The target is a DUF35 domain-containing protein from Actinomycetaceae, and the sequence shown may be one domain of it.

Target sequence: MATPVWVTGDIIAITYPGAPGGNGAHTPEVRIAVETTAGLLTLIFQGRRTIDCVRVGDRIRARIVPLRRRGVLVAYNPEYIVL

Starting binder sequence: SEELAKEIIRKFKEFLNGKISREEFREFLKKRSGRKVVKFPLKDGSIHELEIPPNVSEKSLDSIIKVLEEIKKRRQ

The two are predicted to dock like this:
């Protein structure tokens, strides 16, 4: 049973989905790149086109189950707190 | 701006090709005053936003390089 942990870092990049109709019927997602002491963390929020009160430059604390893909931590739909 | 995004990608490619050094690329990025958020439209219609911190540290440079590699791949 994997135990979630809180990871904190600075948001350095956000990817938003393009305009509706340009990419077919794909589920929108927002990707947030977070610089942490453990390296780059990518947060992926499915089913959303925006995330309120989150901007590049903010600090964020996310509750993730650590999962590495080629040196990058990845988490889907994590709980988070903007600091 | 779009011009800034294109310039950053061009300089990044020069860095990857060995035409400029890591320190020269760092200095290019440091010439930006204050915090800047640069928008990179990607091929799939999404927009990648990148923050260039005012004092591009070694840690920040490593992270920026990783993000720019992703941006470059998704713009092709």
């Amino acid at each position: 049973m994997a135990t979630p942990v809180w990871v904190t870092g600075d948001i350095i990049a956000i990817t938003y989905p393009g305009a509706p109709g340009g990419n077919g019927a794909h589920t929108p997602e927002v990707r947030i790149a977070v610089e942490t002491t453990a390296g780059l963390l990518t947060l992926i929020f499915q089913g959303r086109r925006t995330i309120d009160c989150v901007r590049v430059g903010d600090r964020i604390r996310a509750r993730i189950v650590p999962l590495r893909r080629r040196g990058v931590l990845v988490a889907y739909n994590p709980e988070y707190i903007v600091l | 701006s779009e011009e800034l995004a294109k310039e950053i990608i061009r300089k990044f490619k020069e860095f990857l090709n060995g035409k400029i050094s890591r320190e020269e690329f760092r200095e290019f990025l440091k010439k930006r005053s204050g915090r800047k958020v640069v928008k990179f439209p990607l091929k799939d219609g999404s927009i990648h936003e990148l923050e260039i911190p005012p004092n591009v540290s070694e840690k920040s440079l490593d992270s920026i390089i990783k993000v720019l590699e992703e941006i470059k791949k998704r713009r092709q």

Every structure and every binding effect described here was computed, not measured in a laboratory.

The first step was His48Tyr/Glu49Tyr/Leu50Val, all in the binder's second strand. His48 had hydrogen-bonded to and packed against the target's Thr15. Glu49 paired backbone to backbone with the target's Ile14 and lay against its Tyr16, while Leu50 made only slight contact with the target. The affinity conferred by the three mutations was predicted to exceed that of the parent sequence, so all three were carried forward. Tyr48 now packed on the target's Ala13 and Thr15, Val50 reached Ala13, and Tyr49 kept both of Glu49's contacts. The likely gain was nonpolar and aromatic surface against a strand that offers little charge here.

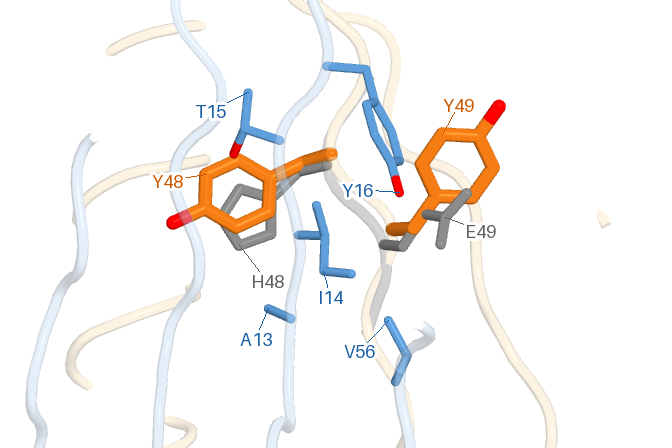
Close-up of His48Tyr and Glu49Tyr, with old side chains in gray, new ones in orange and the target's Ala13, Ile14, Thr15, Tyr16 and Val56 in blue. Dashes in these pictures mark polar contacts in a single prediction; the discussion ignores those that don't recur across predictions.

Next came Lys13Ile/Ser33Lys/Glu51Val/Lys73Arg. Only Glu51, in the second strand, had touched the target: its backbone paired with Ile12, and its side chain packed on Val56 and hydrogen-bonded to the backbone of Gly57. The interaction between the target and this variant was predicted to benefit, and the four mutations were kept. Val51 held the backbone pairing and packed on both Ile12 and Val56, though the bond to Gly57 was gone. The binder's Ser63 gained a hydrogen bond to the target's Glu35, and Arg73 came near Arg70, a like charge. A nonpolar side chain probably suits Ile12 and Val56 better than a charged one, but the step did not isolate Val51.

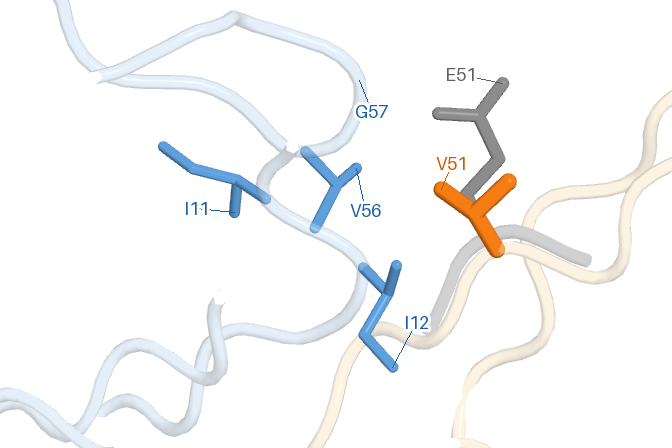
Close-up of Glu51Val beside the target's Ile11, Ile12, Val56 and Gly57.

Step three was Ser60Thr/Ile64Leu in the third helix. Ser60 had hydrogen-bonded to the target's Glu35 through both backbone and side chain, and Ile64 only grazed Ile12. There was reason to expect, from the modelling, that the pair made binding neither stronger nor weaker, and the parent sequence stayed as it was. Thr60 repeated both hydrogen bonds and Leu64 still only grazed Ile12. That fits the chemistry: threonine keeps serine's hydroxyl, and leucine is as greasy as isoleucine.

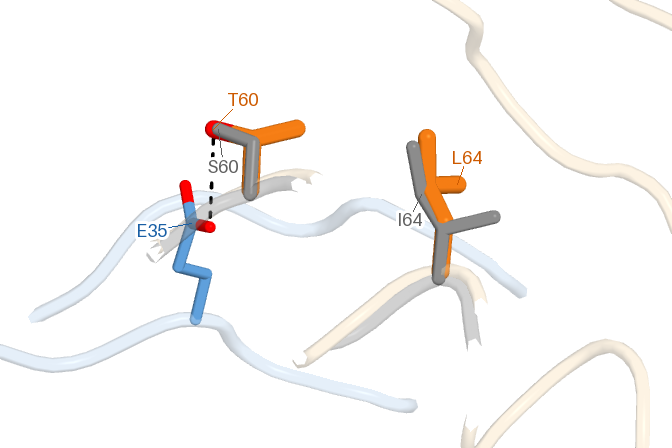
Close-up of Ser60Thr and Ile64Leu, with the target's Glu35 drawn.

Phe15Tyr/Ile47Ala followed. Phe15, in the first helix, had no contact with the target; Ile47, in the second strand, paired with Tyr16 through its backbone. Swapping in these two mutations was predicted to leave a far stronger binder of the target, and both were carried forward. The binder settled differently: Ala47 now paired with the target's Gly18, and Tyr49 moved its pairing from Ile14 to Tyr16 and packed on Gly18. Val50 gained packing on Thr15, while the binder's Val37 lost its contact with Val56. The smaller alanine may have allowed the new pairing, though Tyr15 came with it and cannot be ruled out.

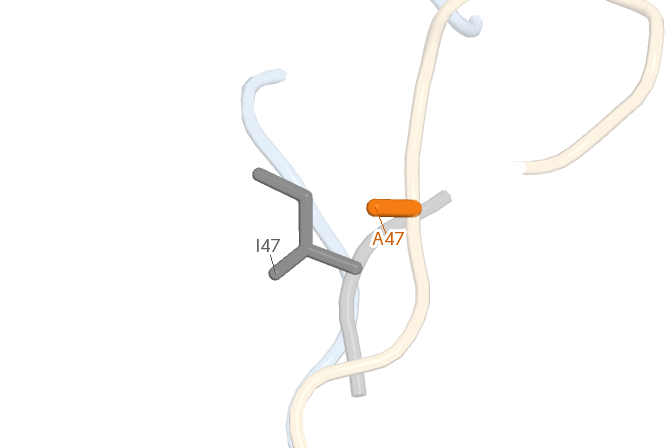
Close-up of Ile47Ala, the old binder laid onto the new pose, with no target residue near enough to be drawn.

Step five, Asp44Asn/Val51Ile/Glu70Gln/Arg73Leu, spread across the interface. Asp44 lay lightly against the target's Gly22, Asn23 and His26. In the new pose Val51 paired with Ile14 and packed on Tyr16 and Val56. In the third helix, Glu70 formed salt bridges with Arg31 and Arg70, and Arg73 sat near Arg70. The binder was altered by all four mutations at once, and its predicted grip on the target was greatly loosened; the parent sequence stood. Ile51 kept every contact of Val51, Asn44 still brushed the same loop, and Ser46 even gained a hydrogen bond to the backbone of Ala19. Gln70 and Leu73 touched nothing. The likeliest cost was the loss of glutamate's negative charge between two arginines.

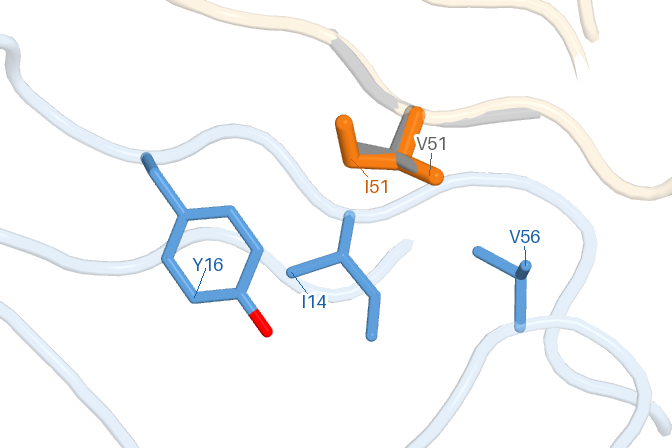
Close-up of Val51Ile beside the target's Ile14, Tyr16 and Val56.

Pro53Asn/Ser60Thr/Ile64Leu came next. Pro53, in the loop after the second strand, packed on the target's Ile12 and Val56; Ser60 and Ile64 now both packed on Ile12. Put simply, the three mutations were predicted to make this binder stick to the target far less tightly, and none was kept. Asn53 lost its contacts, Leu64 barely met Ile12, and Thr60 turned to Glu35, with hydrogen bonds and packing. The strand returned to its earlier pairings, Ala47 with Tyr16 and Tyr49 with Ile14. Polar asparagine is probably a poor match for Ile12 and Val56, but its share of the loss is unknown.

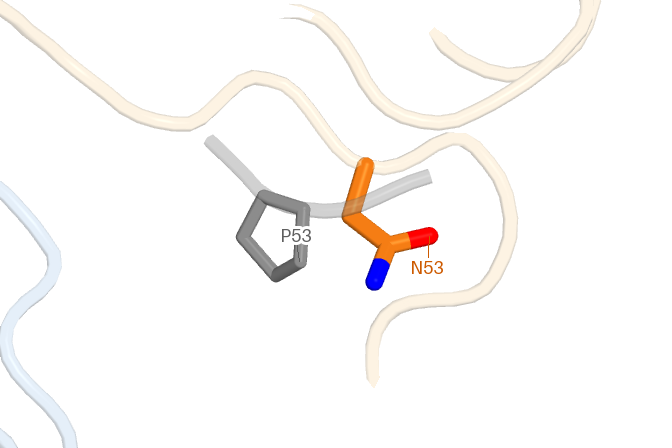
Close-up of Pro53Asn, the old binder laid onto the new pose, with no target residue near enough to be drawn.

Lys11Arg/Lys36Arg/Glu58Ala changed three positions with no contact to the target, in the first helix, first strand and third helix. The affinity conferred by them was predicted to trail that of the parent sequence by a wide margin, and they were dropped. The new residues made no contacts either, yet Ala47 lost its pairing with Gly18 and Tyr49 went back to Ile14 and Tyr16. The contacts do not show why.

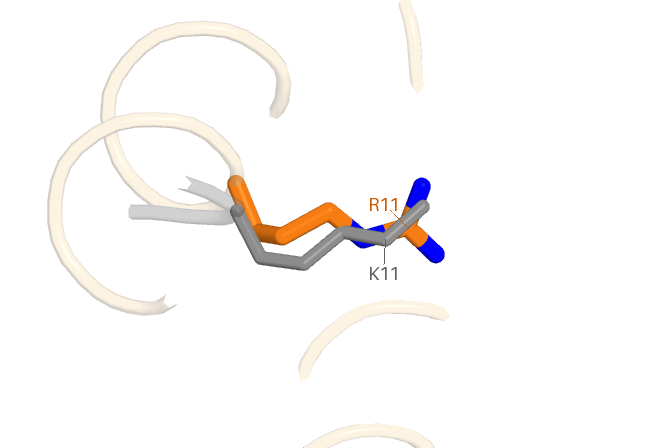
Close-up of Lys11Arg, the old binder laid onto the new pose, with no target residue near enough to be drawn.

In step eight, Lys11Arg/Pro53Asn/Ser60Thr, Lys11 was remote from the target, while Pro53 packed on Ile12 and Val56 and Ser60 on Ile12. The interaction between the target and this variant was predicted to suffer badly, so the parent sequence was retained. Here the binder did not shift. Thr60 kept its packing and added hydrogen bonds to Glu35, but Asn53 only skimmed Ile12 and Val56. Weaker nonpolar contact at position 53 is a plausible cause.

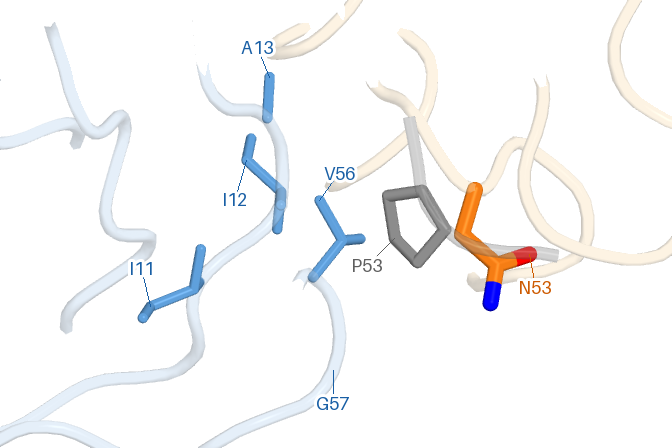
Close-up of Pro53Asn beside the target's Ile11, Ile12, Ala13, Val56 and Gly57.

Ala47Ser/Pro53Asn paired a strand mutation with the loop one. Ala47 met the target through its backbone pairing with Gly18, and Pro53 through Ile12 and Val56. There was reason to expect, again only from prediction, that the pair made binding weaker, and neither mutation was kept. Ser47 preserved the pairing, Asn53 again only skimmed its neighbours, and the binder's Glu70 lost its salt bridge with Arg31, although Val67 gained packing on Ala13. The polar side chain at 53 may again have fitted poorly, with the lost salt bridge adding to the cost.

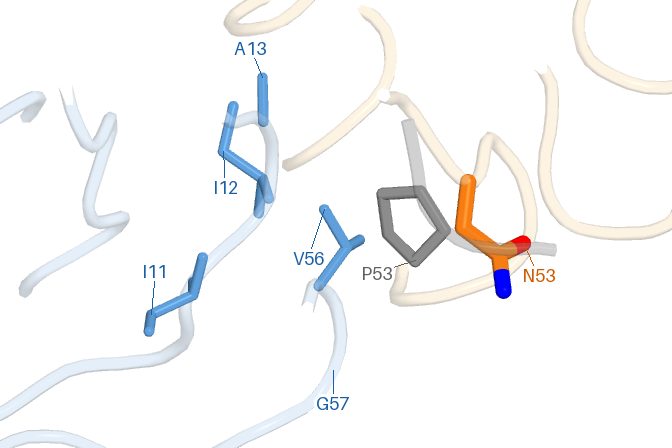
Close-up of Pro53Asn, from the step that also carried Ala47Ser, with the target's Ile11, Ile12, Ala13, Val56 and Gly57.

Step ten, Lys59Ile/Ser63Asp, fell on the third helix where it faces the target's Glu35. Lys59 packed on that residue and Ser63 hydrogen-bonded to it. Swapping in the two mutations was predicted to leave a far weaker binder of the target, and the parent sequence stayed. The model could not place this variant reliably, so its new contacts cannot be read. Charge offers a likely reason: the change removed a positive residue and added a negative one near a glutamate.

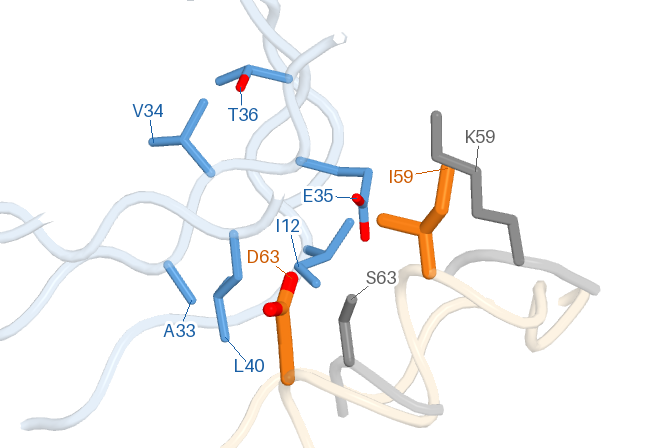
Close-up of Lys59Ile and Ser63Asp, laid onto the earlier design's pose, with the target's Ile12, Ala33, Val34, Glu35, Thr36 and Leu40.

Pro53Asn/Ser60Thr was then tried without other changes. As before, Pro53 packed on Ile12 and Val56, and Ser60 on Ile12. The binder was altered by both, and its predicted grip on the target was much loosened; neither was kept. Asn53 touched nothing, Thr60 exchanged Ile12 for hydrogen bonds and packing at Glu35, and Lys59 lost its own packing there. The lost nonpolar contact with Ile12 probably outweighed the new polar ones.

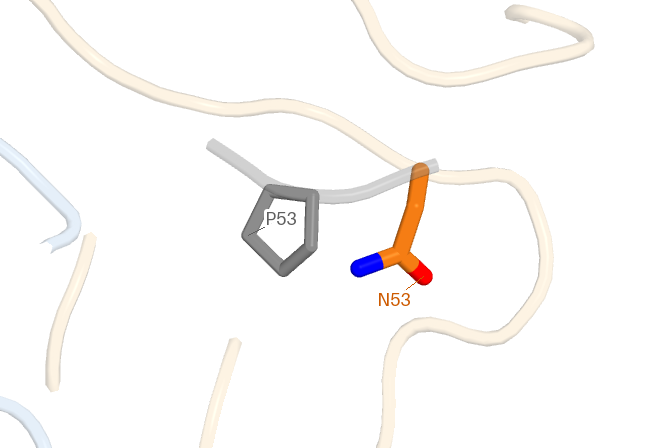
Close-up of Pro53Asn, from the step that also carried Ser60Thr, the old binder laid onto the new pose, with no target residue near enough to be drawn.

Arg73Val/Arg74Glu changed the charges near the end of the third helix. Arg73 sat near the target's Arg70, a like charge. Arg74 formed a salt bridge with Glu29 and packed on Arg31 despite the matching charge. Put simply, the two mutations were predicted to make this binder stick to the target less tightly, and they were set aside. Glu74 formed salt bridges with Arg31 and Arg70, and the binder's Arg75 took over Glu29. But Glu70 lost Arg31, and Ile71 lost its packing on Thr15. The new charge pairs were probably replacements more than additions.

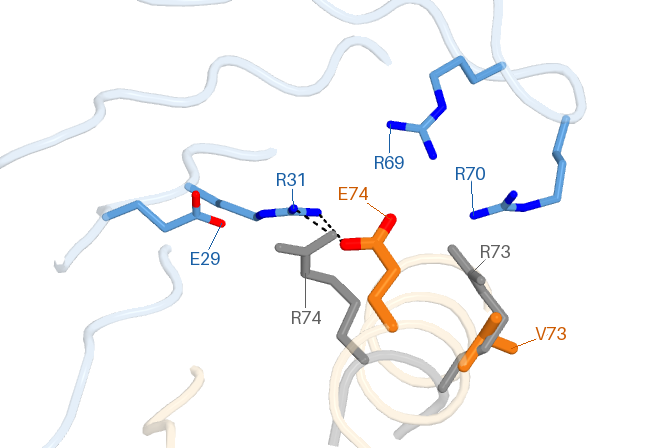
Close-up of Arg73Val and Arg74Glu beside the target's Glu29, Arg31, Arg69 and Arg70.

Ala5Glu/Lys30Val, in the first and second helices, involved no contact with the target before or after. The affinity conferred by the pair was predicted to fall far short of the parent sequence, which remained in place. The pose shifted, and Ala47 and Tyr49 lost their pairings with Gly18 and Tyr16. Val37 regained Val56, and Arg35 hydrogen-bonded to that residue's backbone. Nothing in the contacts explains the shift.

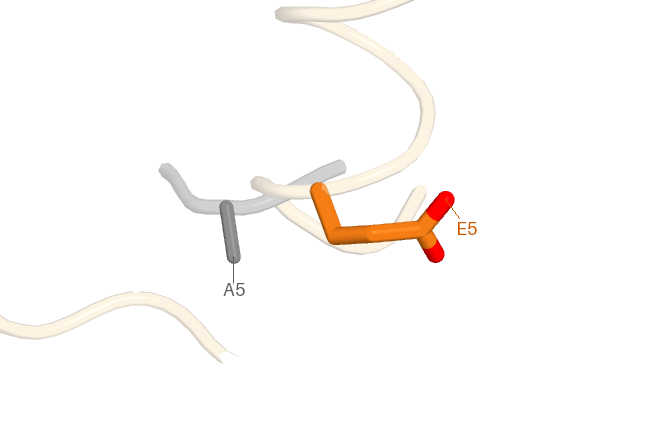
Close-up of Ala5Glu, the old binder laid onto the new pose, with no target residue near enough to be drawn.

Step fourteen was Val51Gly/Ile64Trp/Glu70Asp/Arg74Lys. Val51 paired with Ile14 and packed on Tyr16 and Val56, Ile64 packed on Ile12, Glu70 bridged Arg31 and Arg70, and Arg74 bridged Glu29. The interaction between the target and this variant was predicted to suffer severely, and nothing was carried forward. Gly51 paired with Ile12 instead, Trp64 barely met that residue, and both Asp70 and Lys74 lost their salt bridges. Glycine has no side chain to pack, and aspartate is shorter than glutamate; either could have contributed.

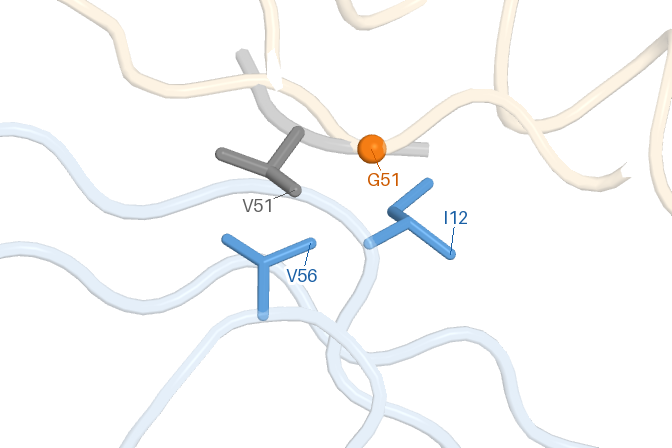
Close-up of Val51Gly, the old binder laid onto the new pose, with the target's Ile12 and Val56.

Ser57Pro/Ser60Thr/Asp62Asn came next, at the start of the third helix and just before it. Only Ser60 had touched the target, packing on Ile12. There was reason to expect, on the computed evidence, that the three made binding much weaker, so the parent sequence was unchanged. Thr60 kept Ile12 and added hydrogen bonds to Glu35, while Pro57 and Asn62 touched nothing. Elsewhere Pro53 lost Ile12, Glu70 lost Arg70 and Ile71 lost Thr15. Those losses probably mattered more than Thr60's gains.

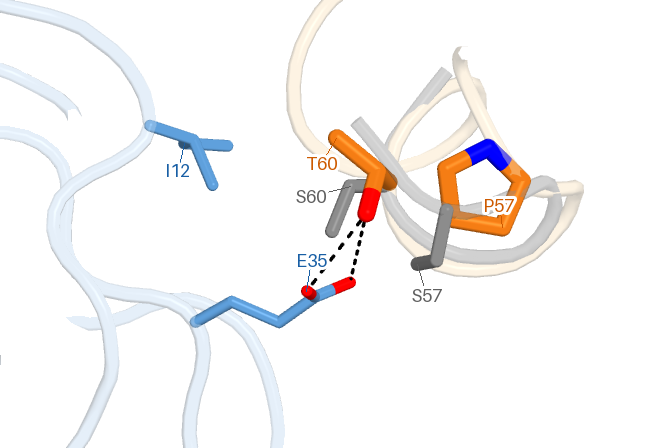
Close-up of Ser57Pro and Ser60Thr beside the target's Ile12 and Glu35.

Ile71Gly/Arg73Asn returned to the third helix, where Ile71 packed on the target's Thr15 and Arg73 sat near Arg70. Swapping in both was predicted to leave a far weaker binder of the target, and neither was kept. Gly71 and Asn73 made no contact, and Ala47 moved its pairing back to Tyr16. Losing isoleucine's nonpolar side chain is the likelier harm, though the two were not separated.

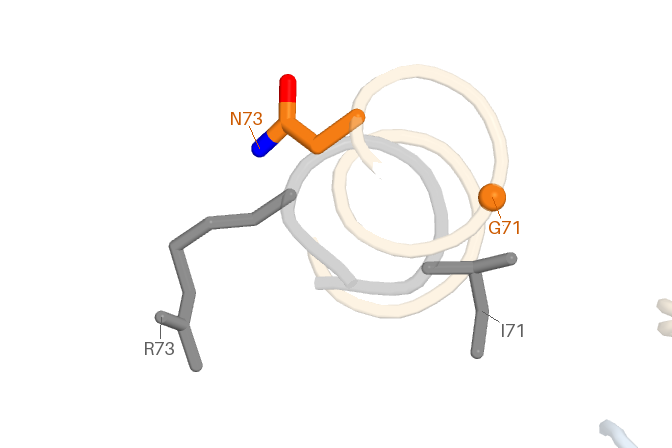
Close-up of Ile71Gly and Arg73Asn, the old binder laid onto the new pose, with no target residue near enough to be drawn.

The last step was Leu42Met/Gly45Asp. Leu42, in the first strand, only grazed the target's His26, and Gly45, in the second, touched nothing. The binder was altered by both, and its predicted grip on the target was greatly loosened, so the parent sequence stood. Asp45 did gain packing on Gly18 and a side-chain hydrogen bond to the backbone of Ala19. Yet Ala47 gave up Gly18 for Tyr16, and Tyr49 lost both its pairing with Tyr16 and its packing on Gly18. The new polar contact probably did not repay those losses.

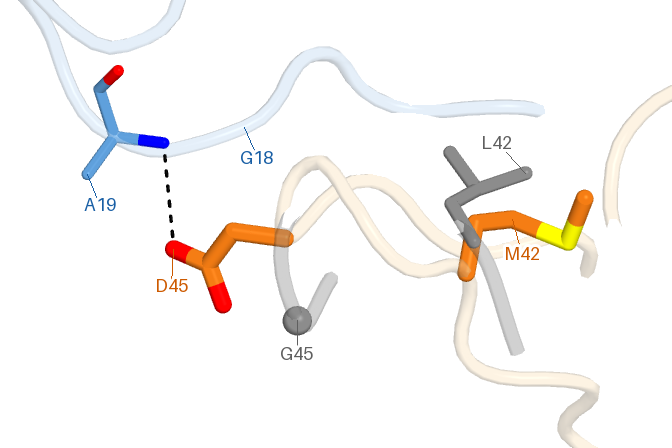
Close-up of Leu42Met and Gly45Asp, the old binder laid onto the new pose, with the target's Gly18 and Ala19.

The best design overall was therefore the one reached with Phe15Tyr/Ile47Ala, on top of the mutations kept from the first two steps. It was predicted to bind far more strongly than the starting sequence.

Final binder sequence: SEELAKEIIRKFIEYLNGKISREEFREFLKKRKGRKVVKFPLKDGSAYYVVIPPNVSEKSLDSIIKVLEEIKRRRQ

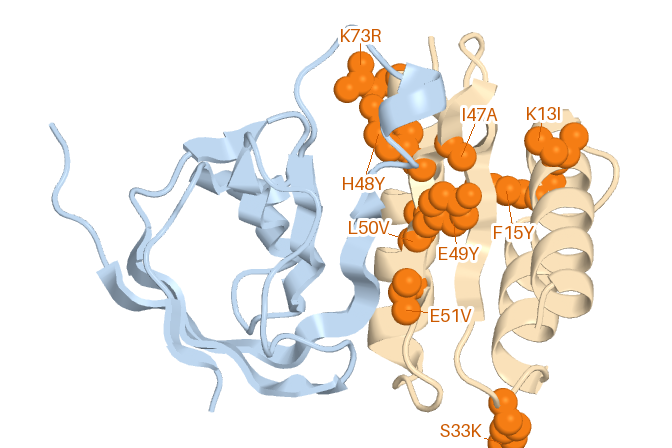
The whole final complex, target in pale blue and binder in pale orange, with side chains that differ from the start shown as orange spheres.

The predictions favor a binder whose second strand pairs with the target's strand through residues 47, 49 and 51, meeting Gly18, Tyr16 and Ile14. They favor a small residue at 47, tyrosine at 48 and 49, and valine at 50 and 51. Position 53 wants a nonpolar residue against Ile12 and Val56: proline served, and asparagine lost in every combination tried. On the third helix, they favor isoleucine at 64 and 71, against Ile12 and Thr15. Near Glu35, lysine at 59 and serine at 63 look suitable, and added negative charge looks risky. Threonine at 60 was neutral in the early pose but appeared only in losing combinations later. Glutamate at 70, facing Arg31 and Arg70, and arginine at 74, facing Glu29, are also favored, though never tested alone. Arginine at 73 remains a puzzle, since it sits near a like charge, yet every combination replacing it lost. Finally, positions far from the target should not be assumed free to change, because mutations there also coincided with a shifted pose and weaker predicted binding.